User: A tyrosine in one of the target's loops offers a binder both an aromatic ring and a hydroxyl, with charged residues close by. The protein is tRNA pseudouridine(55) synthase from the PVC group, possibly just one domain, and the binder is an 87-residue helical miniprotein.

Target: MANLVQLKMMEDLDGILLVDKPEGMQFSTVIKTLKRKFGLVKVGHGGALDTMASGLFVLLVGGANKFAETLMNADRAYEGAFIKGKSTDTGDIYGREIPQPERVASLAELKGDVFQVEPRYCAVRREGAADYEVVDTGEHKQFLSHVYKFDVSSSDSSNEAHFSLLASKGVIVRALVSEMGAVLSSLRRTRVGKFDVADAVPFSKILEMDSGEFSACVIPASRALR

Starting binder: MKTVKERAEEIKADVKEAFEGAEKDPETALYYAYKIVGYAINFLSRYAEYQDDNEKWDIVFELADKYESGGITAEDIDDAIDKIINK

The two are predicted to dock like this:
């Protein structure tokens, strides 16, 4: 499968890989599978992606891992759907139904500077973190993020709404949707900073590649991050 | 703000409760249990990344294997939390 020259090429591989992650897959499975299949020594990422989500997952191979913070701080774009008039403990349709909040936010209230309460099932944040700013409001901590665009389309005849969202780092989409008294039903990350999912390689296609085809998909960091 | 260890204990309890629910009503609760486990794995993955620790990553990868195969248990999550966070 690999010879000494091929192993040295994989050990020296350095750059950014744009993966289109399928819905339902753990982001750690993407990392694990690619490390094992191609013998990669160091693989990081520019921002986790929930299991329910599909779309752009930016991987950092080798020395490109030094750019992790830059990608973690980048703006994100999403599209998806939510179900109006339902609340769950996870903030998505897979959770257990809970009572609706006493007050629901309007769409207008969810644009601009948005303070979010840390949701129960969020990923671990870096301590002392660049991932969010924390605002202490007494019994609960909130973090500041920014919503640049939140466009929603729906009809009176459906409890399902579709959305597009452009937001800063740190926005938790399930939490944002939950503030409207709704639950996230689908989510796709379409952009991280300058990188667009249209330029990503489907994960299933990467699994069919040999090492040469794979290395050709890795964009040198000097070219990717100019 | 809750510490990483406090969050880990909440996750242990949530996973245990979810699997107990699935034992009593597997047709409606098993999918929920697997979603809670998915969040637990995300939690441990982020922690292993912050620690930049290959041994912790290896434990996460074993969990991912069990998750993909459908064989993951609440005890697997408890054990992983103990090894990664409470060690």
């Amino acid at each position: 499968m690999a010879n000494l020259v091929q192993l040295k090429m994989m050990e020296d591989l350095d750059g950014i890989l744009l993966v289109d992650k399928p819905e339902g897959m753990q982001f750690s499975t993407v990392i694990k599978t690619l490390k094992r299949k191609f013998g990669l020594v160091k693989v990081g990422h520019g921002g986790a992606l929930d299991t329910m989500a599909s779309g752009l997952f930016v991987l950092l191979v080798g020395g490109a891992n030094k750019f992790a913070e830059t990608l973690m701080n980048a703006d994100r774009a999403y599209e998806g759907a939510f179900i109006k008039g339902k609340s769950t403990d996870t903030g998505d349709i897979y959770g257990r139904e809970i009572p609706q909040p006493e007050r629901v936010a309007s769409l207008a209230e969810l644009k601009g500077d948005v303070f979010q309460v840390e949701p129960r099932y969020c990923a671990v944040r870096r301590e002392g973190a660049a991932d969010y700013e924390v605002v202490d409001t007494g019994e609960h901590k909130q973090f500041l993020s920014h919503v640049y665009k939140f466009d929603v389309s729906s009809s009176d005849s459906s409890n399902e709404a579709h959305f597009s969202l452009l937001a800063s780092k740190g926005v938790i989409v399930r939490a944002l949707v939950s503030e409207m008294g709704a639950v996230l039903s689908s989510l796709r990350r379409t952009r991280v900073g300058k990188f667009d999912v249209a330029d990503a390689v489907p994960f299933s296609k990467i699994l069919e590649m040999d090492s040469g085809e794979f290395s050709a998909c890795v964009i040198p960091a000097s070219r990717a991050l100019r | 703000m809750k510490t990483v260890k406090e969050r880990a204990e909440e996750i242990k309890a949530d996973v245990k409760e979810a699997f107990e629910g699935a034992e009593k009503d597997p047709e409606t609760a098993l999918y929920y249990a697997y979603k809670i486990v998915g969040y637990a794995i995300n939690f441990l993955s982020r922690y292993a990344e912050y620690q930049d620790d290959n041994e912790k990553w290896d434990i996460v990868f074993e969990l991912a294997d069990k998750y993909e195969s459908g064989g993951i248990t609440a005890e697997d999550i408890d054990d992983a939390i103990d090894k990664i966070i409470n060690k």

Expert: All structures and binding effects here are computed, not measured. Each trial mutates the parent, meaning the best binder so far.

User: Is predicted binding worse or better with G38Q and F61H?

Expert: Far worse, with no reliable pose. In the parent, G38's backbone hydrogen-bonds to target Q26, and F61 rests against target K32 and K35. Glutamine may crowd a close approach, or histidine may cover the lysines' carbon chains poorly.

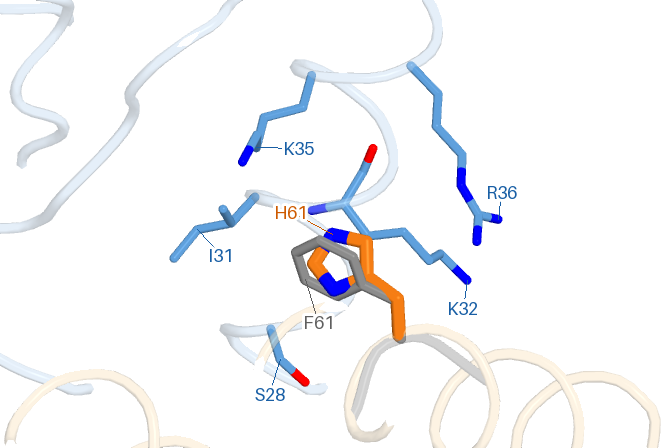
F61H overlaid near target K32 and K35, with the old side chain gray, the new one orange and target residues blue. Throughout, dashed lines are the polar contacts of just the one model drawn; the text follows the consensus of the predictions, so the two can differ.

User: Do E10D and R46D help or hurt?

Expert: They help greatly in the prediction, making this the parent. On helix 1, D10 meets target R120, where E10 had no stable contact. On helix 2, position 46 gives up target F27 and a salt bridge to D131, keeps A123 and gains V124. Extra negative charge may suit this arginine-rich loop, though neither mutation is isolated.

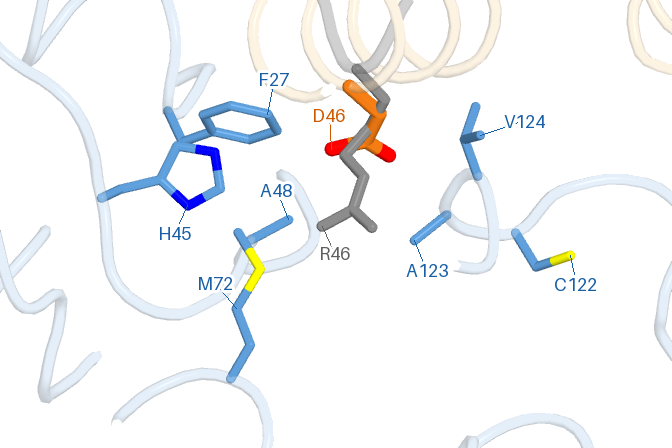
R46D beside target F27, A123 and V124.

User: In what direction, if any, would Y32S and E68D move binding?

Expert: Sharply downward, as modelled. Binder Y32 hydrogen-bonds to target D89 and lies against G95 and R96; serine only bonds to the target's Y94 backbone. D68 preserves the links to target T29 and K32, so the missing tyrosine is the likelier cause.

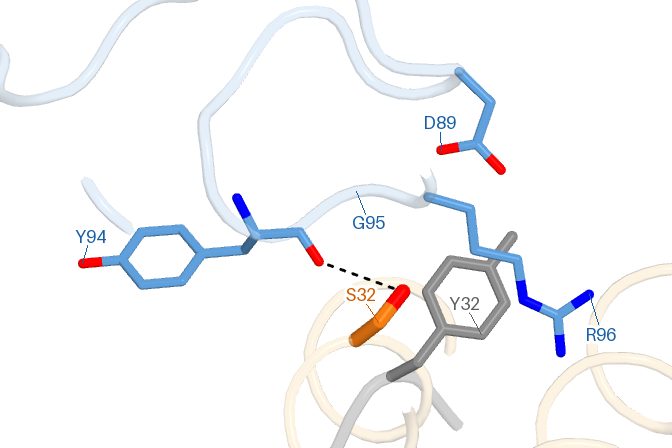
Y32S among target D89, Y94, G95 and R96.

User: Is binding worse or better with M1L and Y32F?

Expert: Far worse in the prediction, which finds no dependable placement. Binder M1 only grazes the target. Phenylalanine keeps the ring at 32 but lacks the hydroxyl, suggesting that the bond to target D89 matters.

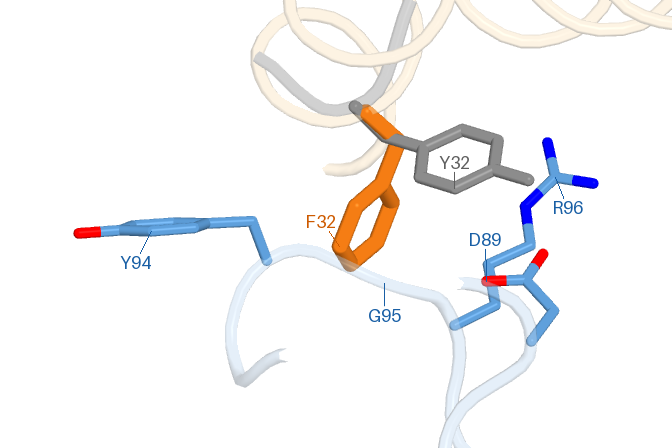
Y32F overlaid near target D89 and R96.

User: Do Y31N and I36Y help or hurt?

Expert: They are predicted to hurt. N31 loses the packing against target Y94. Y36 keeps target Y121 and adds hydrogen bonds to D89 and R96's backbone, but binder Y32 stops packing on D89 and binder Y39 leaves target R174. The larger ring may be displacing its neighbors.

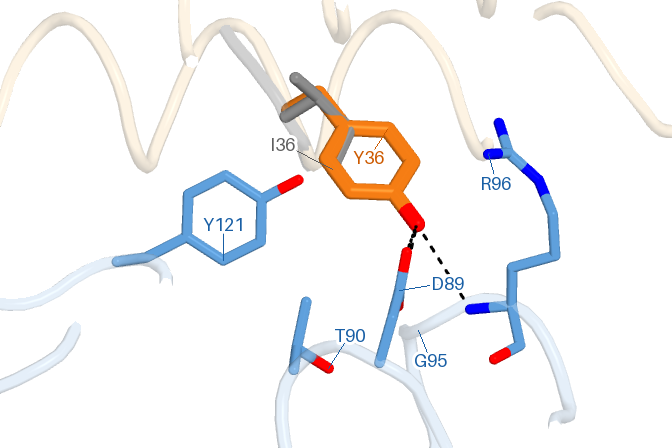
I36Y beside target D89, R96 and Y121.

User: Which way, if any, would M1W and Y39G move binding?

Expert: Far downward, by the prediction. The pose changes, and neither new residue holds a contact. Binder Y39 sits against target T90, Y121 and R174 and hydrogen-bonds to D92, so glycine probably removes a central anchor.

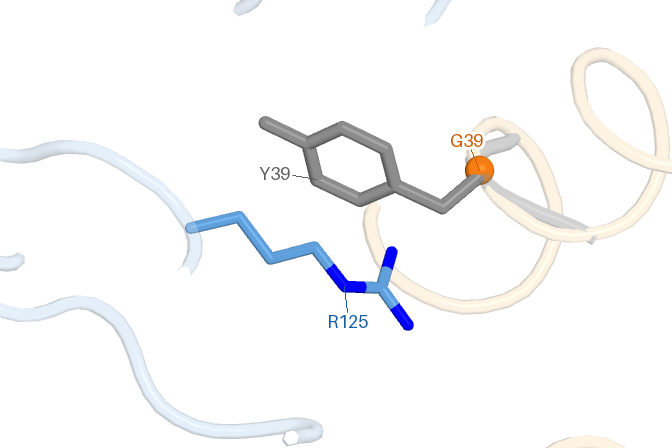
Y39G near target R125, with the designs superimposed.

User: Is binding worse or better with Y32W and D65E?

Expert: Far worse, as computed, and the pose is uncertain. Tryptophan may be too bulky beside target D89, while glutamate's extra length could disturb binder D65's salt bridges to target K32 and R36.

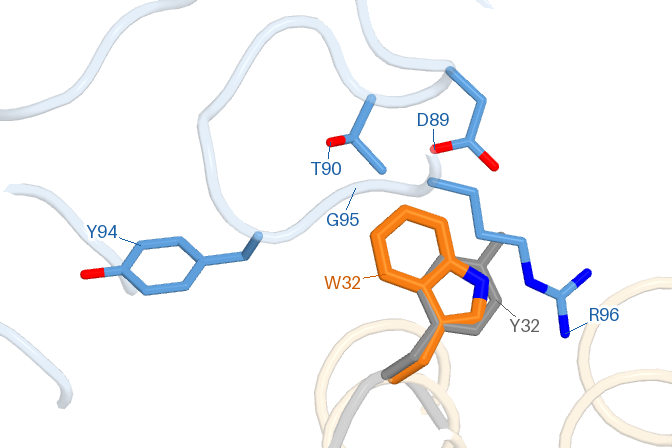
Y32W overlaid near target D89, G95 and R96.

User: Do Y32N and Y50F help or hurt?

Expert: They hurt badly in the model, leaving no trustworthy pose. Asparagine is polar but lacks tyrosine's reach and flat face, which plausibly matter at 32. F50 retains the ring that meets target R126 in the parent.

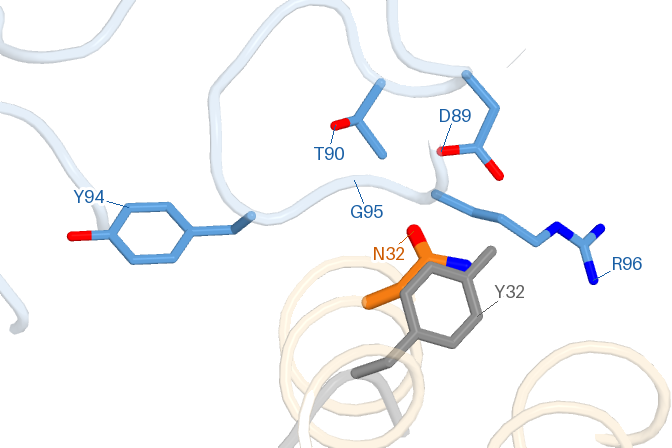
Y32N near target D89, Y94 and R96.

User: In what direction would Y39K and I41L move binding?

Expert: Steeply downward in the prediction. The binder repositions, with K39 just brushing target Q26 and L41, marginal like I41, brushing target M25. Lysine probably cannot replace a ring beside the positive target R174.

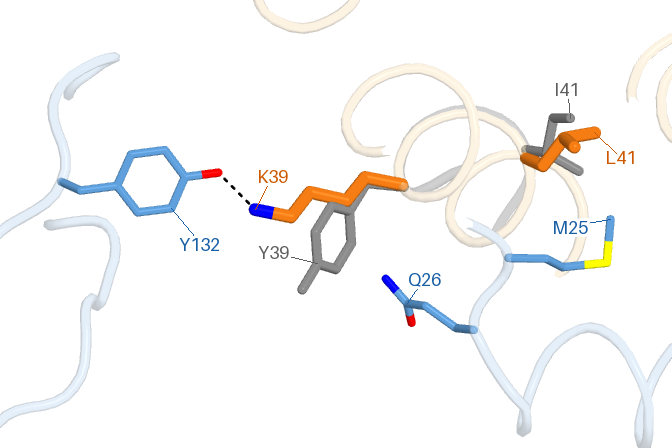
Y39K and I41L near target M25 and Q26, with the designs superimposed.

User: Is binding worse or better with Y32D and A64E?

Expert: Predicted binding is far worse, with no convincing pose. Aspartate at 32 could repel target D89. On helix 3, A64 fits against target K32, where glutamate might lack room despite its complementary charge.

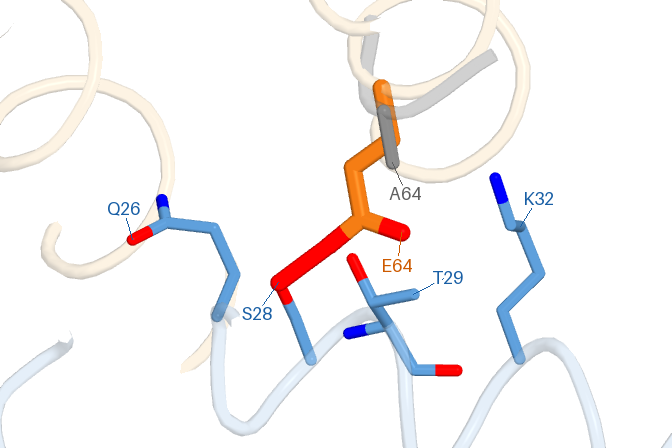
A64E near target T29 and K32.

User: Do K2L and F61T help or hurt?

Expert: They are expected to hurt greatly, and the placement is unresolved. Leucine removes a like charge near target R120, which seems harmless. More likely, threonine is too small to cover target I31, K32 and K35 as F61 does.

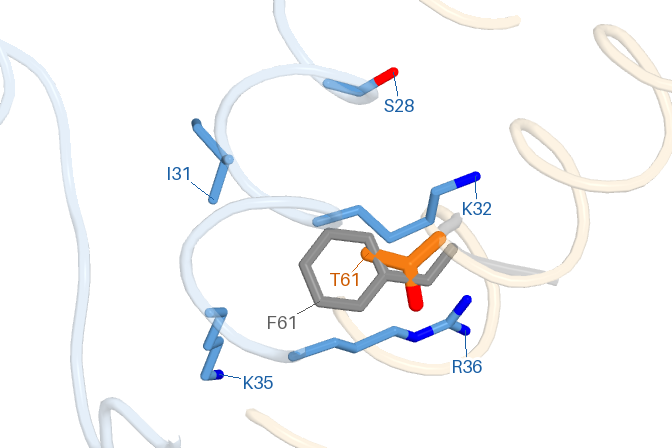
F61T overlaid near target I31, K32 and K35.

User: Where, if anywhere, would R7L and Y67R move binding?

Expert: Far downward in the model, with no secure pose. Leucine cannot make R7's hydrogen bond to the target's C122 backbone, and arginine replaces the ring lying on target Q26. Either could be responsible.

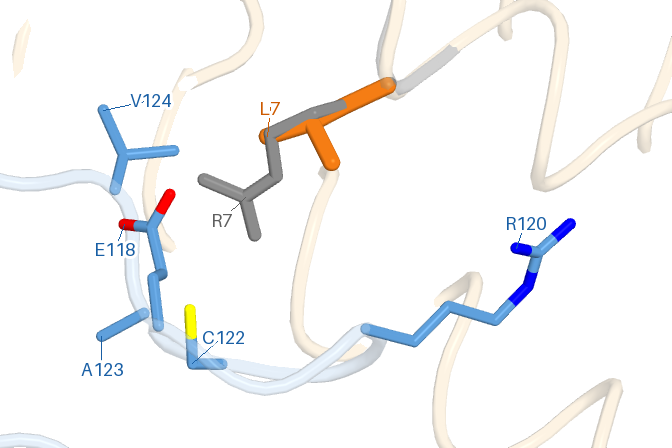
R7L overlaid near target E118 and C122.

User: Is binding worse or better with G38K and Y50W?

Expert: Far worse, as predicted, without a settled pose. Both add bulk, at target Q26 and R126 respectively. As with glutamine, a side chain at 38 may obstruct the backbone's approach.

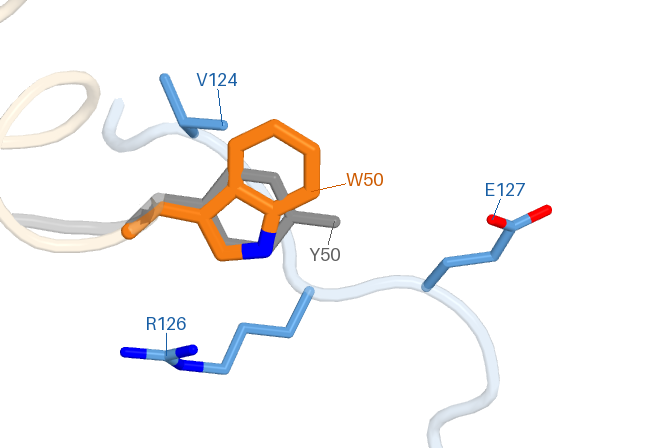
Y50W overlaid near target V124 and R126.

User: Do D10A and D46H help or hurt?

Expert: They hurt the predicted binding. A10 loses target R120, and H46 trades target V124 for F27, resembling the original arginine. This supports keeping the aspartates without showing which matters more.

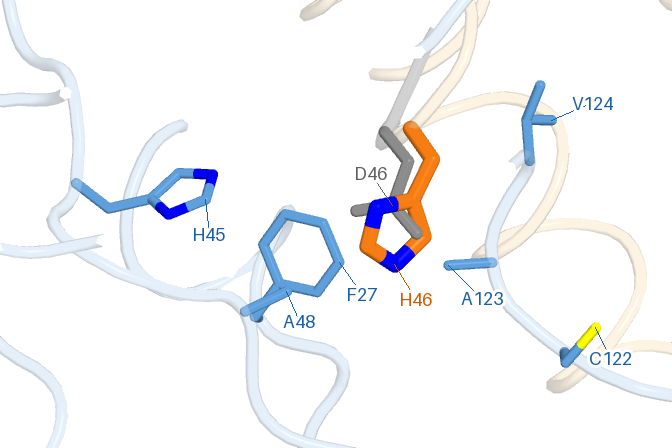
D46H beside target F27, A123 and V124.

User: In what direction would E17D and E68S move binding?

Expert: Strongly downward, as computed. Binder E17 hardly reaches target R96, but E68 hydrogen-bonds to target T29 and pairs with K32. Losing that charge may explain the altered pose, where S68 meets target S204 and D17 has no stable partner.

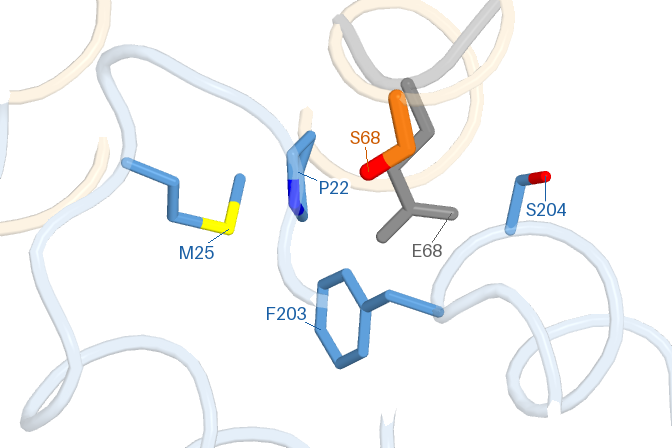
E68S near target F203 and S204, with the designs superimposed.

User: Is binding worse or better with D46G and V60N?

Expert: Far worse in the model, with no clear pose. Glycine removes the side chain touching target A123 and V124 and may loosen helix 2. Binder V60 only skims target S28, so contacts say little about its role.

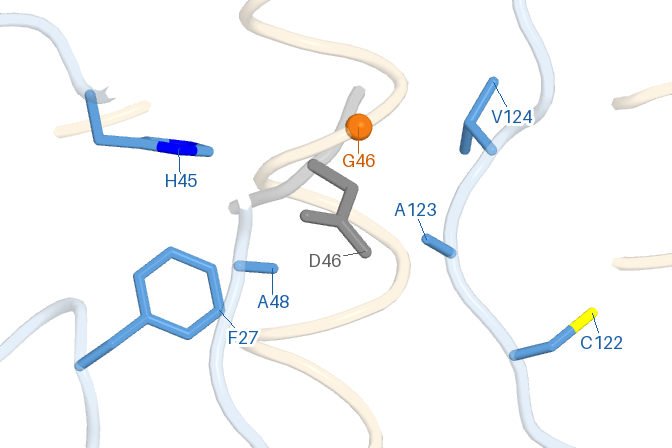
D46G overlaid near target A123 and V124.

User: Do Y39F and E49H help or hurt?

Expert: They help predicted binding, and both are kept. F39 loses the hydrogen bond to target D92 but still packs against T90, Y121 and R174, suggesting the ring is what counts. H49 retains the contacts with target H45 and adds G44. Binder D46 and N54 also gain hydrogen bonds to target H45 and K35. The credit cannot be divided between the mutations.

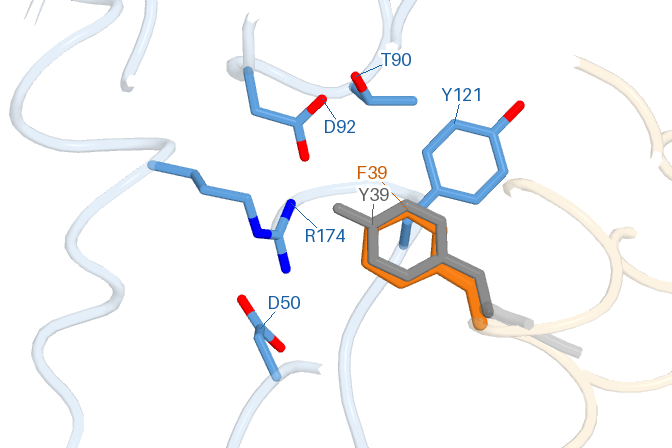
Y39F among target T90, D92, Y121 and R174.

User: Which design is best overall?

Expert: The one carrying E10D, R46D, Y39F and E49H. Its predicted binding is far better than the start's, with a confidently modelled interface.

Final binder: MKTVKERAEDIKADVKEAFEGAEKDPETALYYAYKIVGFAINFLSDYAHYQDDNEKWDIVFELADKYESGGITAEDIDDAIDKIINK

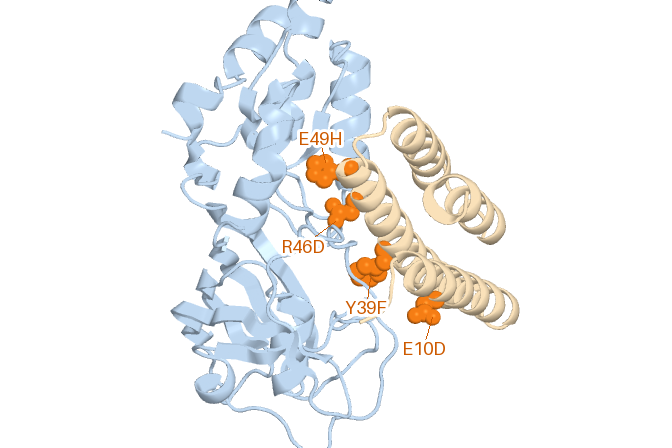
The final complex, with the target pale blue, the binder pale orange and changed side chains as orange spheres.

User: What does this target want from a binder?

Expert: Mutations came in pairs, so individual roles are inferred. On helix 2, the predictions favor tyrosine at 32 for target D89, an aromatic ring at 39 for target Y121 and R174, glycine at 38, aspartate at 46, histidine at 49 and tyrosines at 31 and 50. On helix 1, they favor R7 and D10 along the target's E118 to A123 stretch. On helix 3, they favor F61 against target I31, K32 and K35, with acidic residues at 65 and 68 for target K32 and R36.

They argue against replacing binder Y32, removing the rings at 39 or 61, stripping the acidic charges, or adding bulk at 36, 38 or 64.